The binder, a nanobody, covers a patch of a bacterial VOC domain-containing protein where hydrophobic strand and loop residues lie beside a stretch rich in lysine and arginine. All structures here are modeled, so every effect on binding is a prediction.

Target sequence: MQIRHVIIKVDDQDKALAFYTSVLGFRKSQDRPGRVRWLTVASPRGPKGVELVLESNAHAPARASQKALYDAVFPAAILSTKDIAAEYQRLKGLGVKFRGKPKKMGSSTFVFFDDTCGNYIVLLQSEP

Starting nanobody: QVQLVESGGGVVQPGRSLRLSCAASGSSLINKIMGWYRQAPGKQRELVASIFSLLGLTNYADSVKGRFTISRDNSKNTMYLQMNSLKPEDTAVYYCYADTGYDSDDDDDSDYVYWGQGTQVTVSS

Predicted structure:
Amino acid sequence: MQIRHVIIKVDDQDKALAFYTSVLGFRKSQDRPGRVRWLTVASPRGPKGVELVLESNAHAPARASQKALYDAVFPAAILSTKDIAAEYQRLKGLGVKFRGKPKKMGSSTFVFFDDTCGNYIVLLQSEP
Amino acid sequence: QVQLVESGGGVVQPGRSLRLSCAASGSSLINKIMGWYRQAPGKQRELVASIFSLLGLTNYADSVKGRFTISRDNSKNTMYLQMNSLKPEDTAVYYCYADTGYDSDDDDDSDYVYWGQGTQVTVSS
Repeated sequence: MQIRHVIIKVDDQDKALAFYTSVLGFRKSQDRPGRVRWLTVASPRGPKGVELVLESNAHAPARASQKALYDAVFPAAILSTKDIAAEYQRLKGLGVKFRGKPKKMGSSTFVFFDDTCGNYIVLLQSEP
Repeated sequence: QVQLVESGGGVVQPGRSLRLSCAASGSSLINKIMGWYRQAPGKQRELVASIFSLLGLTNYADSVKGRFTISRDNSKNTMYLQMNSLKPEDTAVYYCYADTGYDSDDDDDSDYVYWGQGTQVTVSS
């Protein structure tokens, strides 16, 4: 058993693709049309074989669940970086909306950002 | 608005234990940084311990590592500080805080930190 695909709900798959590739720096991996569009992105920094599925929240329970978590500021995903200070400045310069500045706790530093797709995301650096 | 009420302070002999509680009301605290500061007479307020339950993160001042444990009961919206092996140097007023981190295009995060009124801990030799 392997972790291959992790689903994140998005309100518009084209908008999400643009944000996750052009802003966050992921690459498009799969894009298969159909009744349910299969759209995935992957980090150029790995790990290999792990992809985010940008899945439409068109189903009413998915929209309701996503909205409830977003309004309560619960993250949909945690994304790691080796240099949170540099990523914060880069993303802020691209217009990404953060909730506050990076906060250090022990050997970890984190900050929340809005992915414009209905989610809050945690950006995390676990070590110096 | 968030309201914080500390309890559990008192006078104890060195080597004994106390448990501080911080009850919160007004909003859920699982996705907020909470913790304890202390201030001894004539000294600046210093961080003792902090917790961010959503990510399972904790932090401790070097002077309390191994002796103090911060924890949280999310069902009661309450944070605890278990203080073991107390020393006279631990004598201070202990303040509970919550850092909301909201609404910041602002470089000054102090406007979004809530404080309790404090509880006295005295370790008499």

Numbering is sequential along each chain. Mutations are always in the binder, and each variant is built on and compared with the incumbent, the best design so far.

## S28N

Binder Ser28, in CDR1, has no stable contact with the target. The S28N variant looks neither better nor worse than the incumbent in predicted binding and is set aside. Asn28 also stays clear of the target, which probably explains the indifference.

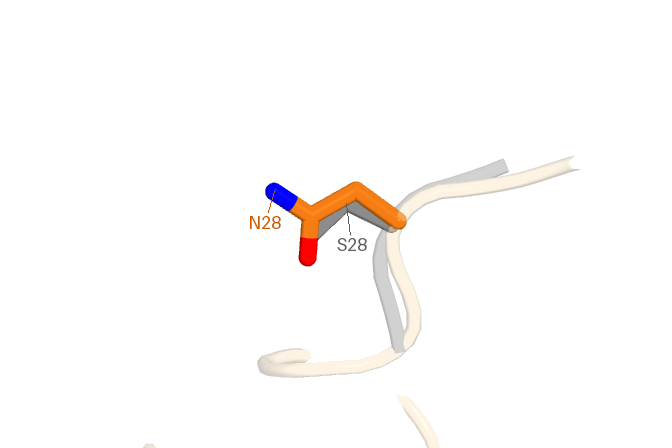
S28N, with the old side chain gray and the new one orange; target residues, blue in these close-ups, are too distant to appear. Only one of the repeated predictions is pictured each time, with dashes for its possible hydrogen bonds; the discussion ignores those that don't recur across predictions.

## F52Y and D111K

Binder Phe52, in CDR2, rests against target Met105, Phe110 and Phe112, while Asp111, in CDR3, has no steady partner. Following F52Y and D111K, the binder is predicted to bind more tightly and becomes the incumbent. Tyr52 keeps Met105 and Phe110 but leaves Phe112, Lys111 stays free, and binder Leu55 gains target Val122. CDR2 may sit better, but neither mutation can be credited alone.

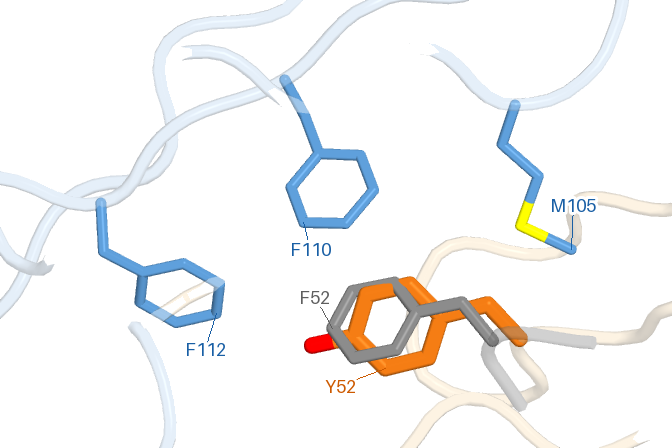
F52Y beside target Met105, Phe110 and Phe112.

## Y52L and L55F

In CDR2, Tyr52 touches target Met105 and Phe110, and Leu55 meets Ile78, Phe110 and Val122. The Y52L/L55F variant is expected to bind less tightly and is dropped. Leu52 retains the same partners, while Phe55 adds target Pro75 and Phe112. The contacts do not explain the loss, though a rigid ring may fit here less comfortably than leucine.

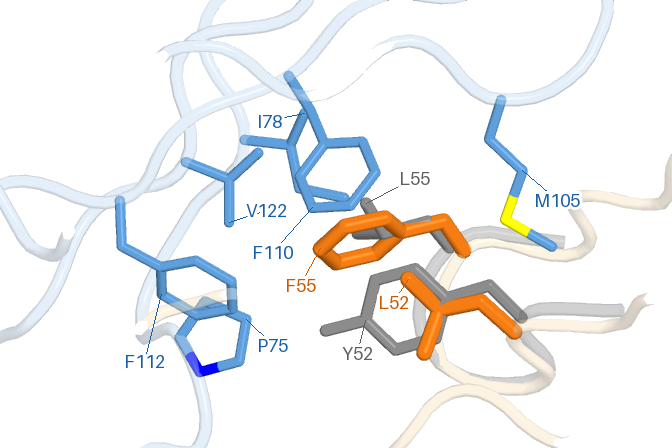
L55F and Y52L with target Pro75, Ile78, Met105, Phe110, Phe112 and Val122.

## S50T, I51R, L54F and L57M

In CDR2, Ser50 and Ile51 graze target Met105, Leu54 lies against Phe74 and Pro75, and Leu57 covers Met105, Ser108 and Phe110. Together, S50T, I51R, L54F and L57M give a much weaker predicted binder, which is discarded. Thr50 engages Met105, Arg51 only skims it, and Phe54 and Met57 keep the old partners. However, binder Leu55 loses target Phe110 and Val122, and Tyr52 trades Met105 for Phe112, suggesting that the added bulk displaces the loop.

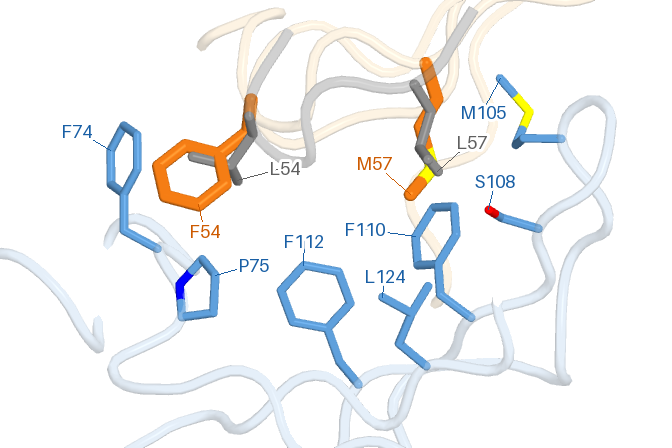
L57M and L54F near target Phe74, Pro75, Met105, Ser108 and Phe110.

## I33L

Binder Ile33, in CDR1, contacts target Lys103, Met105 and Phe110. In the modeled complex, the I33L variant binds less favorably, so isoleucine stays. Leu33 loses Phe110, as does binder Tyr102, and a new hydrogen bond from binder Asn59 to the target Gly106 backbone does not compensate. Since the isomers are similarly hydrophobic, branch position probably determines the fit.

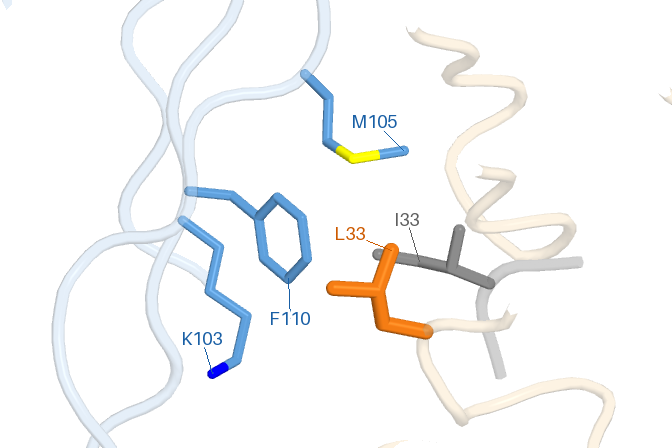
I33L against target Lys103, Met105 and Phe110.

## Y102D and S104P

In CDR3, Tyr102 touches target Lys103, Phe110 and Phe112, and Ser104 brushes Gly100 and Lys101. The predictions make Y102D with S104P a non-event for binding, and the incumbent stands. Asp102 forms a salt bridge with target Arg99 and a backbone hydrogen bond with Gly100, which Pro104 also touches. These gains may be offset by lost aromatic packing and by binder Lys32 approaching the like-charged Arg99.

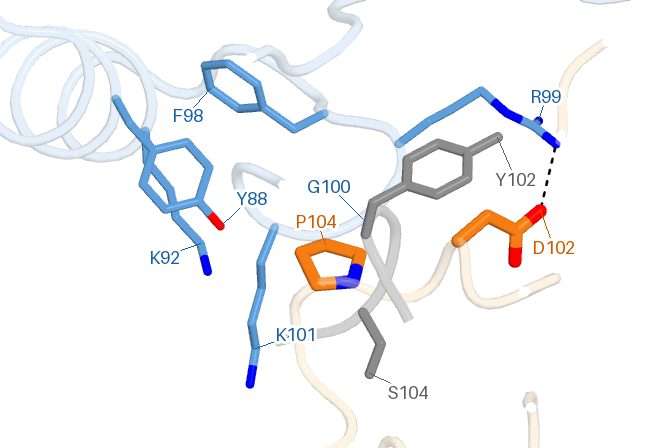
Y102D and S104P near target Arg99, Gly100 and Lys101, with the old binder laid onto the new pose.

## N59L, D99E, S104H and D105K

Binder Asn59, in CDR2, contacts target Met105 and Gly106. In CDR3, Asp99 pairs with target Lys103, Ser104 skims Gly100 and Lys101, and Asp105 skims Gly100. The N59L/D99E/S104H/D105K variant looks far worse in predicted binding and is dropped. Its placement is too uncertain to assign contacts, although an acid-to-lysine swap near a basic surface is one plausible liability.

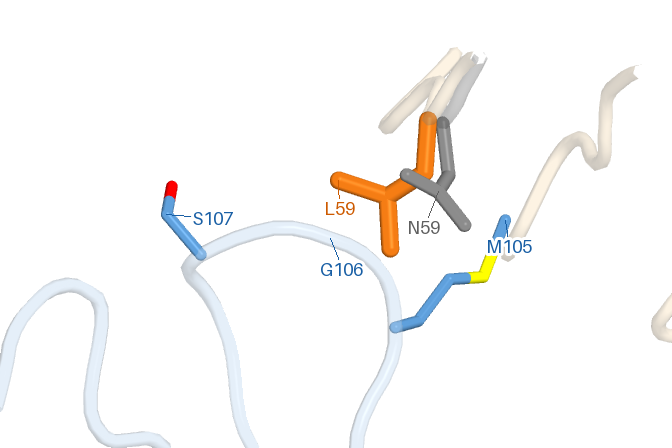
N59L near target Met105, Gly106 and Ser107, with the variant laid onto the earlier design's pose.

## D107Y

Binder Asp107, in CDR3, forms a salt bridge with target Lys101. Following D107Y, predicted binding is about as tight as before, and the incumbent is retained. Tyr107 finds no lasting partner, so the bridge appears dispensable, as solvent-exposed ion pairs often are.

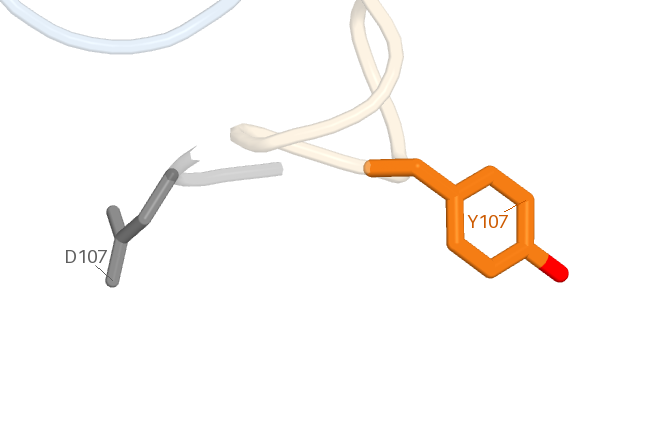
D107Y, with the old binder laid onto the new pose and no target residue near enough to draw.

## S50I, L55I, D103T and D107F

In CDR2, Ser50 grazes target Met105, and Leu55 contacts Ile78, Phe110 and Val122. In CDR3, Asp103 and Asp107 pair with target Arg99 and Lys101, respectively. The S50I/L55I/D103T/D107F variant is expected to bind far less tightly and is discarded. No reliable binding mode emerges. Reshaping residue 55 or removing both acids could be responsible, though losing Asp107 alone is tolerated.

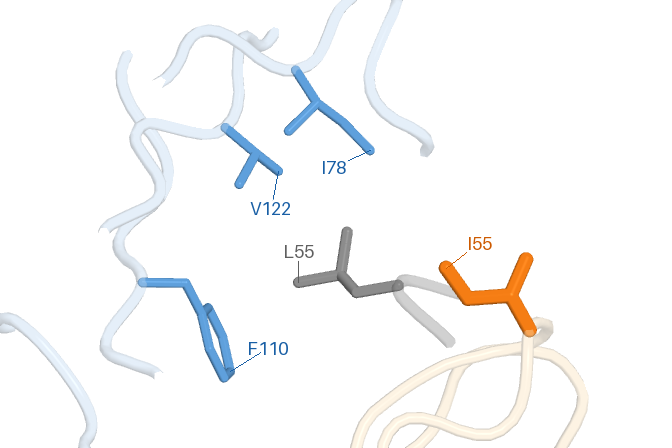
L55I near target Ile78, Phe110 and Val122, with the variant laid onto the earlier design's pose.

## I30R

Binder Ile30, in CDR1, leans on target Phe74. I30R gives an about equally effective predicted binder and is not adopted. Arg30 makes no steady contact, suggesting that the hydrophobic contact at this position contributes little.

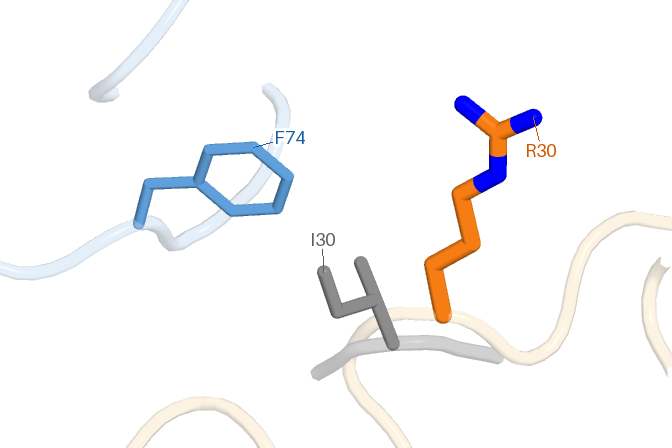
I30R beside target Phe74.

## Y52I

Binder Tyr52 lies against target Met105 and Phe110. In the modeled complex, the Y52I variant binds about as favorably as the incumbent, which stays. Ile52 keeps only Phe110, binder Leu55 loses target Ile78, and binder Asp99 loses its bridge to target Lys103. The contacts do not explain this tolerance, but a ring at position 52 appears optional.

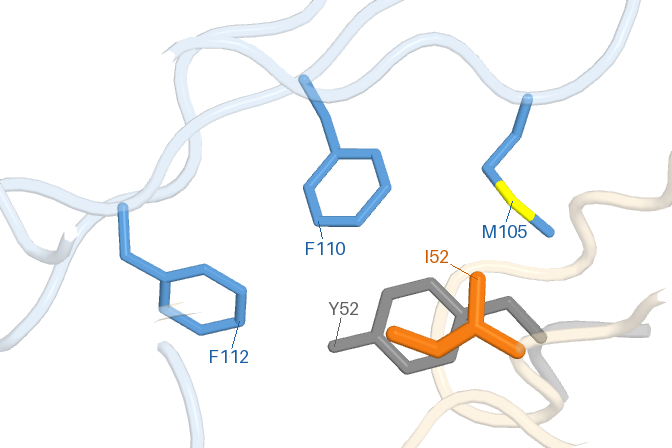
Y52I with target Met105, Phe110 and Phe112.

## L57V, T58I, S104N and D107E

In CDR2, Leu57 spans target Met105, Ser108 and Phe110, and Thr58 brushes Met105. In CDR3, Ser104 skims target Gly100 and Lys101, and Asp107 pairs with Lys101. Combined, L57V, T58I, S104N and D107E are a predicted loss for binding and are dropped. Asn104 and Glu107 preserve the old contacts, but Val57 no longer reaches Phe110, and binder Ile58 and Asn59 are off Met105. Thinner hydrophobic coverage is a likely cause, though no mutation is isolated.

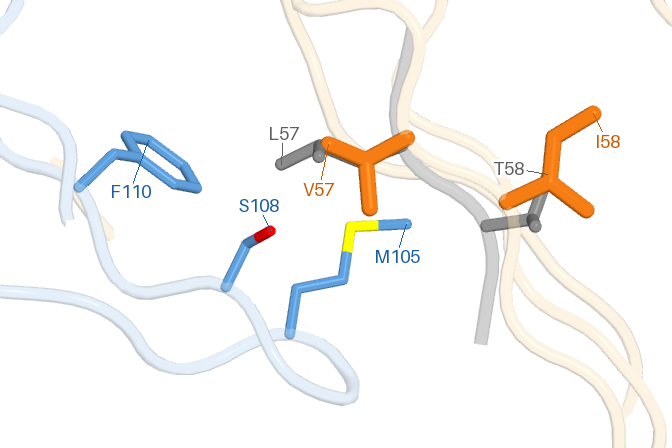
L57V and T58I near target Met105, Ser108 and Phe110.

## G101P

Binder Gly101, in CDR3, has no stable target contact. The G101P variant looks like a better binder in the predictions and becomes the incumbent. Pro101 meets target Phe110 and Phe112, while binder Tyr102 shifts from Lys103 and Phe110 to Val73 and Arg99. Binder Asn31 also gains a hydrogen bond to the target Val73 backbone. Proline probably helps by offering a nonpolar ring to the aromatics and stiffening the loop.

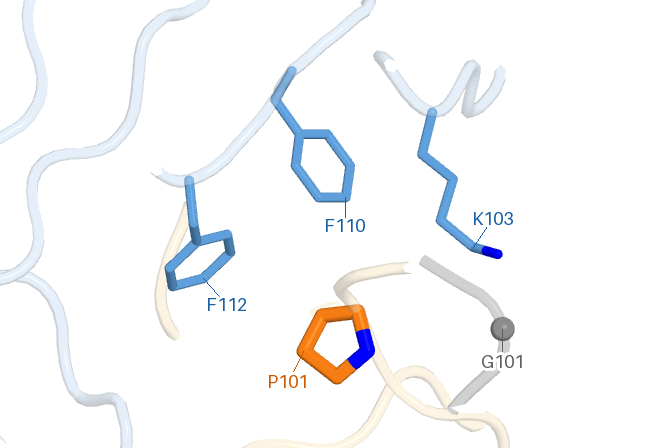
G101P with target Lys103, Phe110 and Phe112, the old binder laid onto the new pose.

## L29V, L54V, T100E and D103E

Binder Leu29, in CDR1, has no steady partner, and Leu54, in CDR2, touches target Phe74. In CDR3, Thr100 grazes target Lys103, and Asp103 makes a backbone hydrogen bond with Arg99. Following L29V, L54V, T100E and D103E, the binder is predicted to bind more tightly and becomes the incumbent. Val29 stays free, Val54 adds target Pro75, and Glu100 only grazes Lys103. Glu103 lies along target Lys101 and Lys103, bonding backbone to backbone with the former and forming a salt bridge with the latter. Its longer reach may help, but the credit belongs to the set.

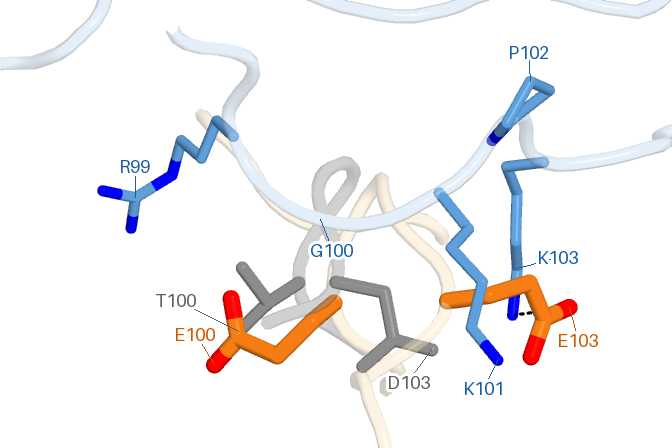
D103E and T100E beside the target stretch from Arg99 to Lys103.

## V113I

Binder Val113, in CDR3, makes no lasting target contact. The V113I variant is expected to bind about as well as the incumbent and is set aside. Ile113 is likewise unengaged, so its extra carbon probably has nothing to act on.

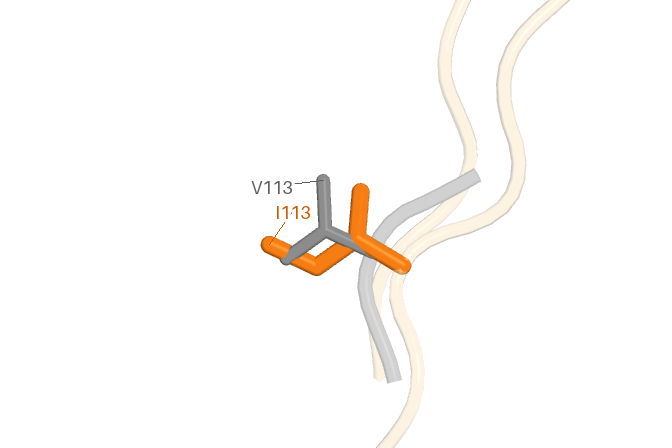
V113I, with no target residue close enough to show.

## V54A, L55Y, L57Y and E100T

In CDR2, Val54 touches target Phe74 and Pro75; Leu55 meets Ile78, Phe110 and Val122; and Leu57 covers Met105, Ser108 and Phe110. Glu100, in CDR3, brushes target Lys103. Together, V54A, L55Y, L57Y and E100T give a far weaker predicted binder, which is discarded. It cannot be placed reliably on the target. Bulky, more polar tyrosines may not fit the leucine sites, but the cause is unresolved.

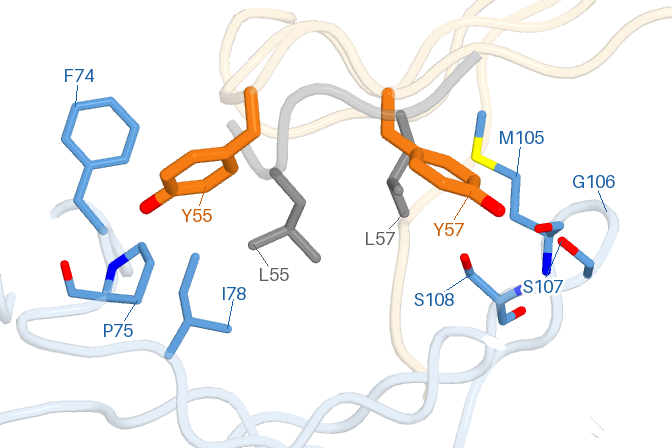
L55Y and L57Y near target Phe74, Pro75, Ile78, Met105 and Ser108, with the variant laid onto the earlier design's pose.

## What the predictions favor

The best design carries L29V, F52Y, L54V, T100E, G101P, D103E and D111K. It has a confidently modeled interface and is predicted to bind far better than the starting nanobody.

Final nanobody: QVQLVESGGGVVQPGRSLRLSCAASGSSVINKIMGWYRQAPGKQRELVASIYSVLGLTNYADSVKGRFTISRDNSKNTMYLQMNSLKPEDTAVYYCYADEPYESDDDDDSKYVYWGQGTQVTVSS

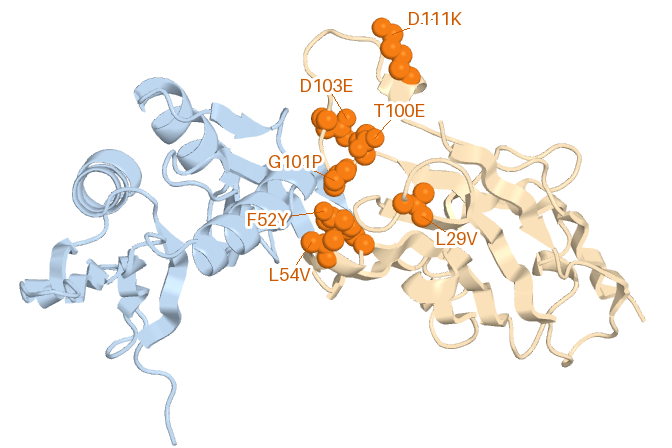
The final complex, with the target pale blue, the binder pale orange and side chains that differ from the start as orange spheres.

The predictions favor closely fitted hydrophobic cover around target Met105 and Phe110: isoleucine at binder position 33, leucines at 55 and 57, proline at 101, and tyrosine or isoleucine at 52. Valine at binder 54 suits target Phe74 and Pro75, next to where binder Asn31 hydrogen-bonds to the Ala72 and Val73 backbone. Along the basic stretch, the favored design directs binder Asp99 and Glu103 at target Lys103, although individual salt bridges can be expendable. Binder positions 28, 30, 107 and 113 tolerate the replacements tried alone.

The predictions disfavor leucine at binder 33 and every variant that replaces Leu55 or Leu57, though those two change only alongside other mutations. They also give reason for caution about adding bulk to CDR2 or removing several CDR3 acids at once.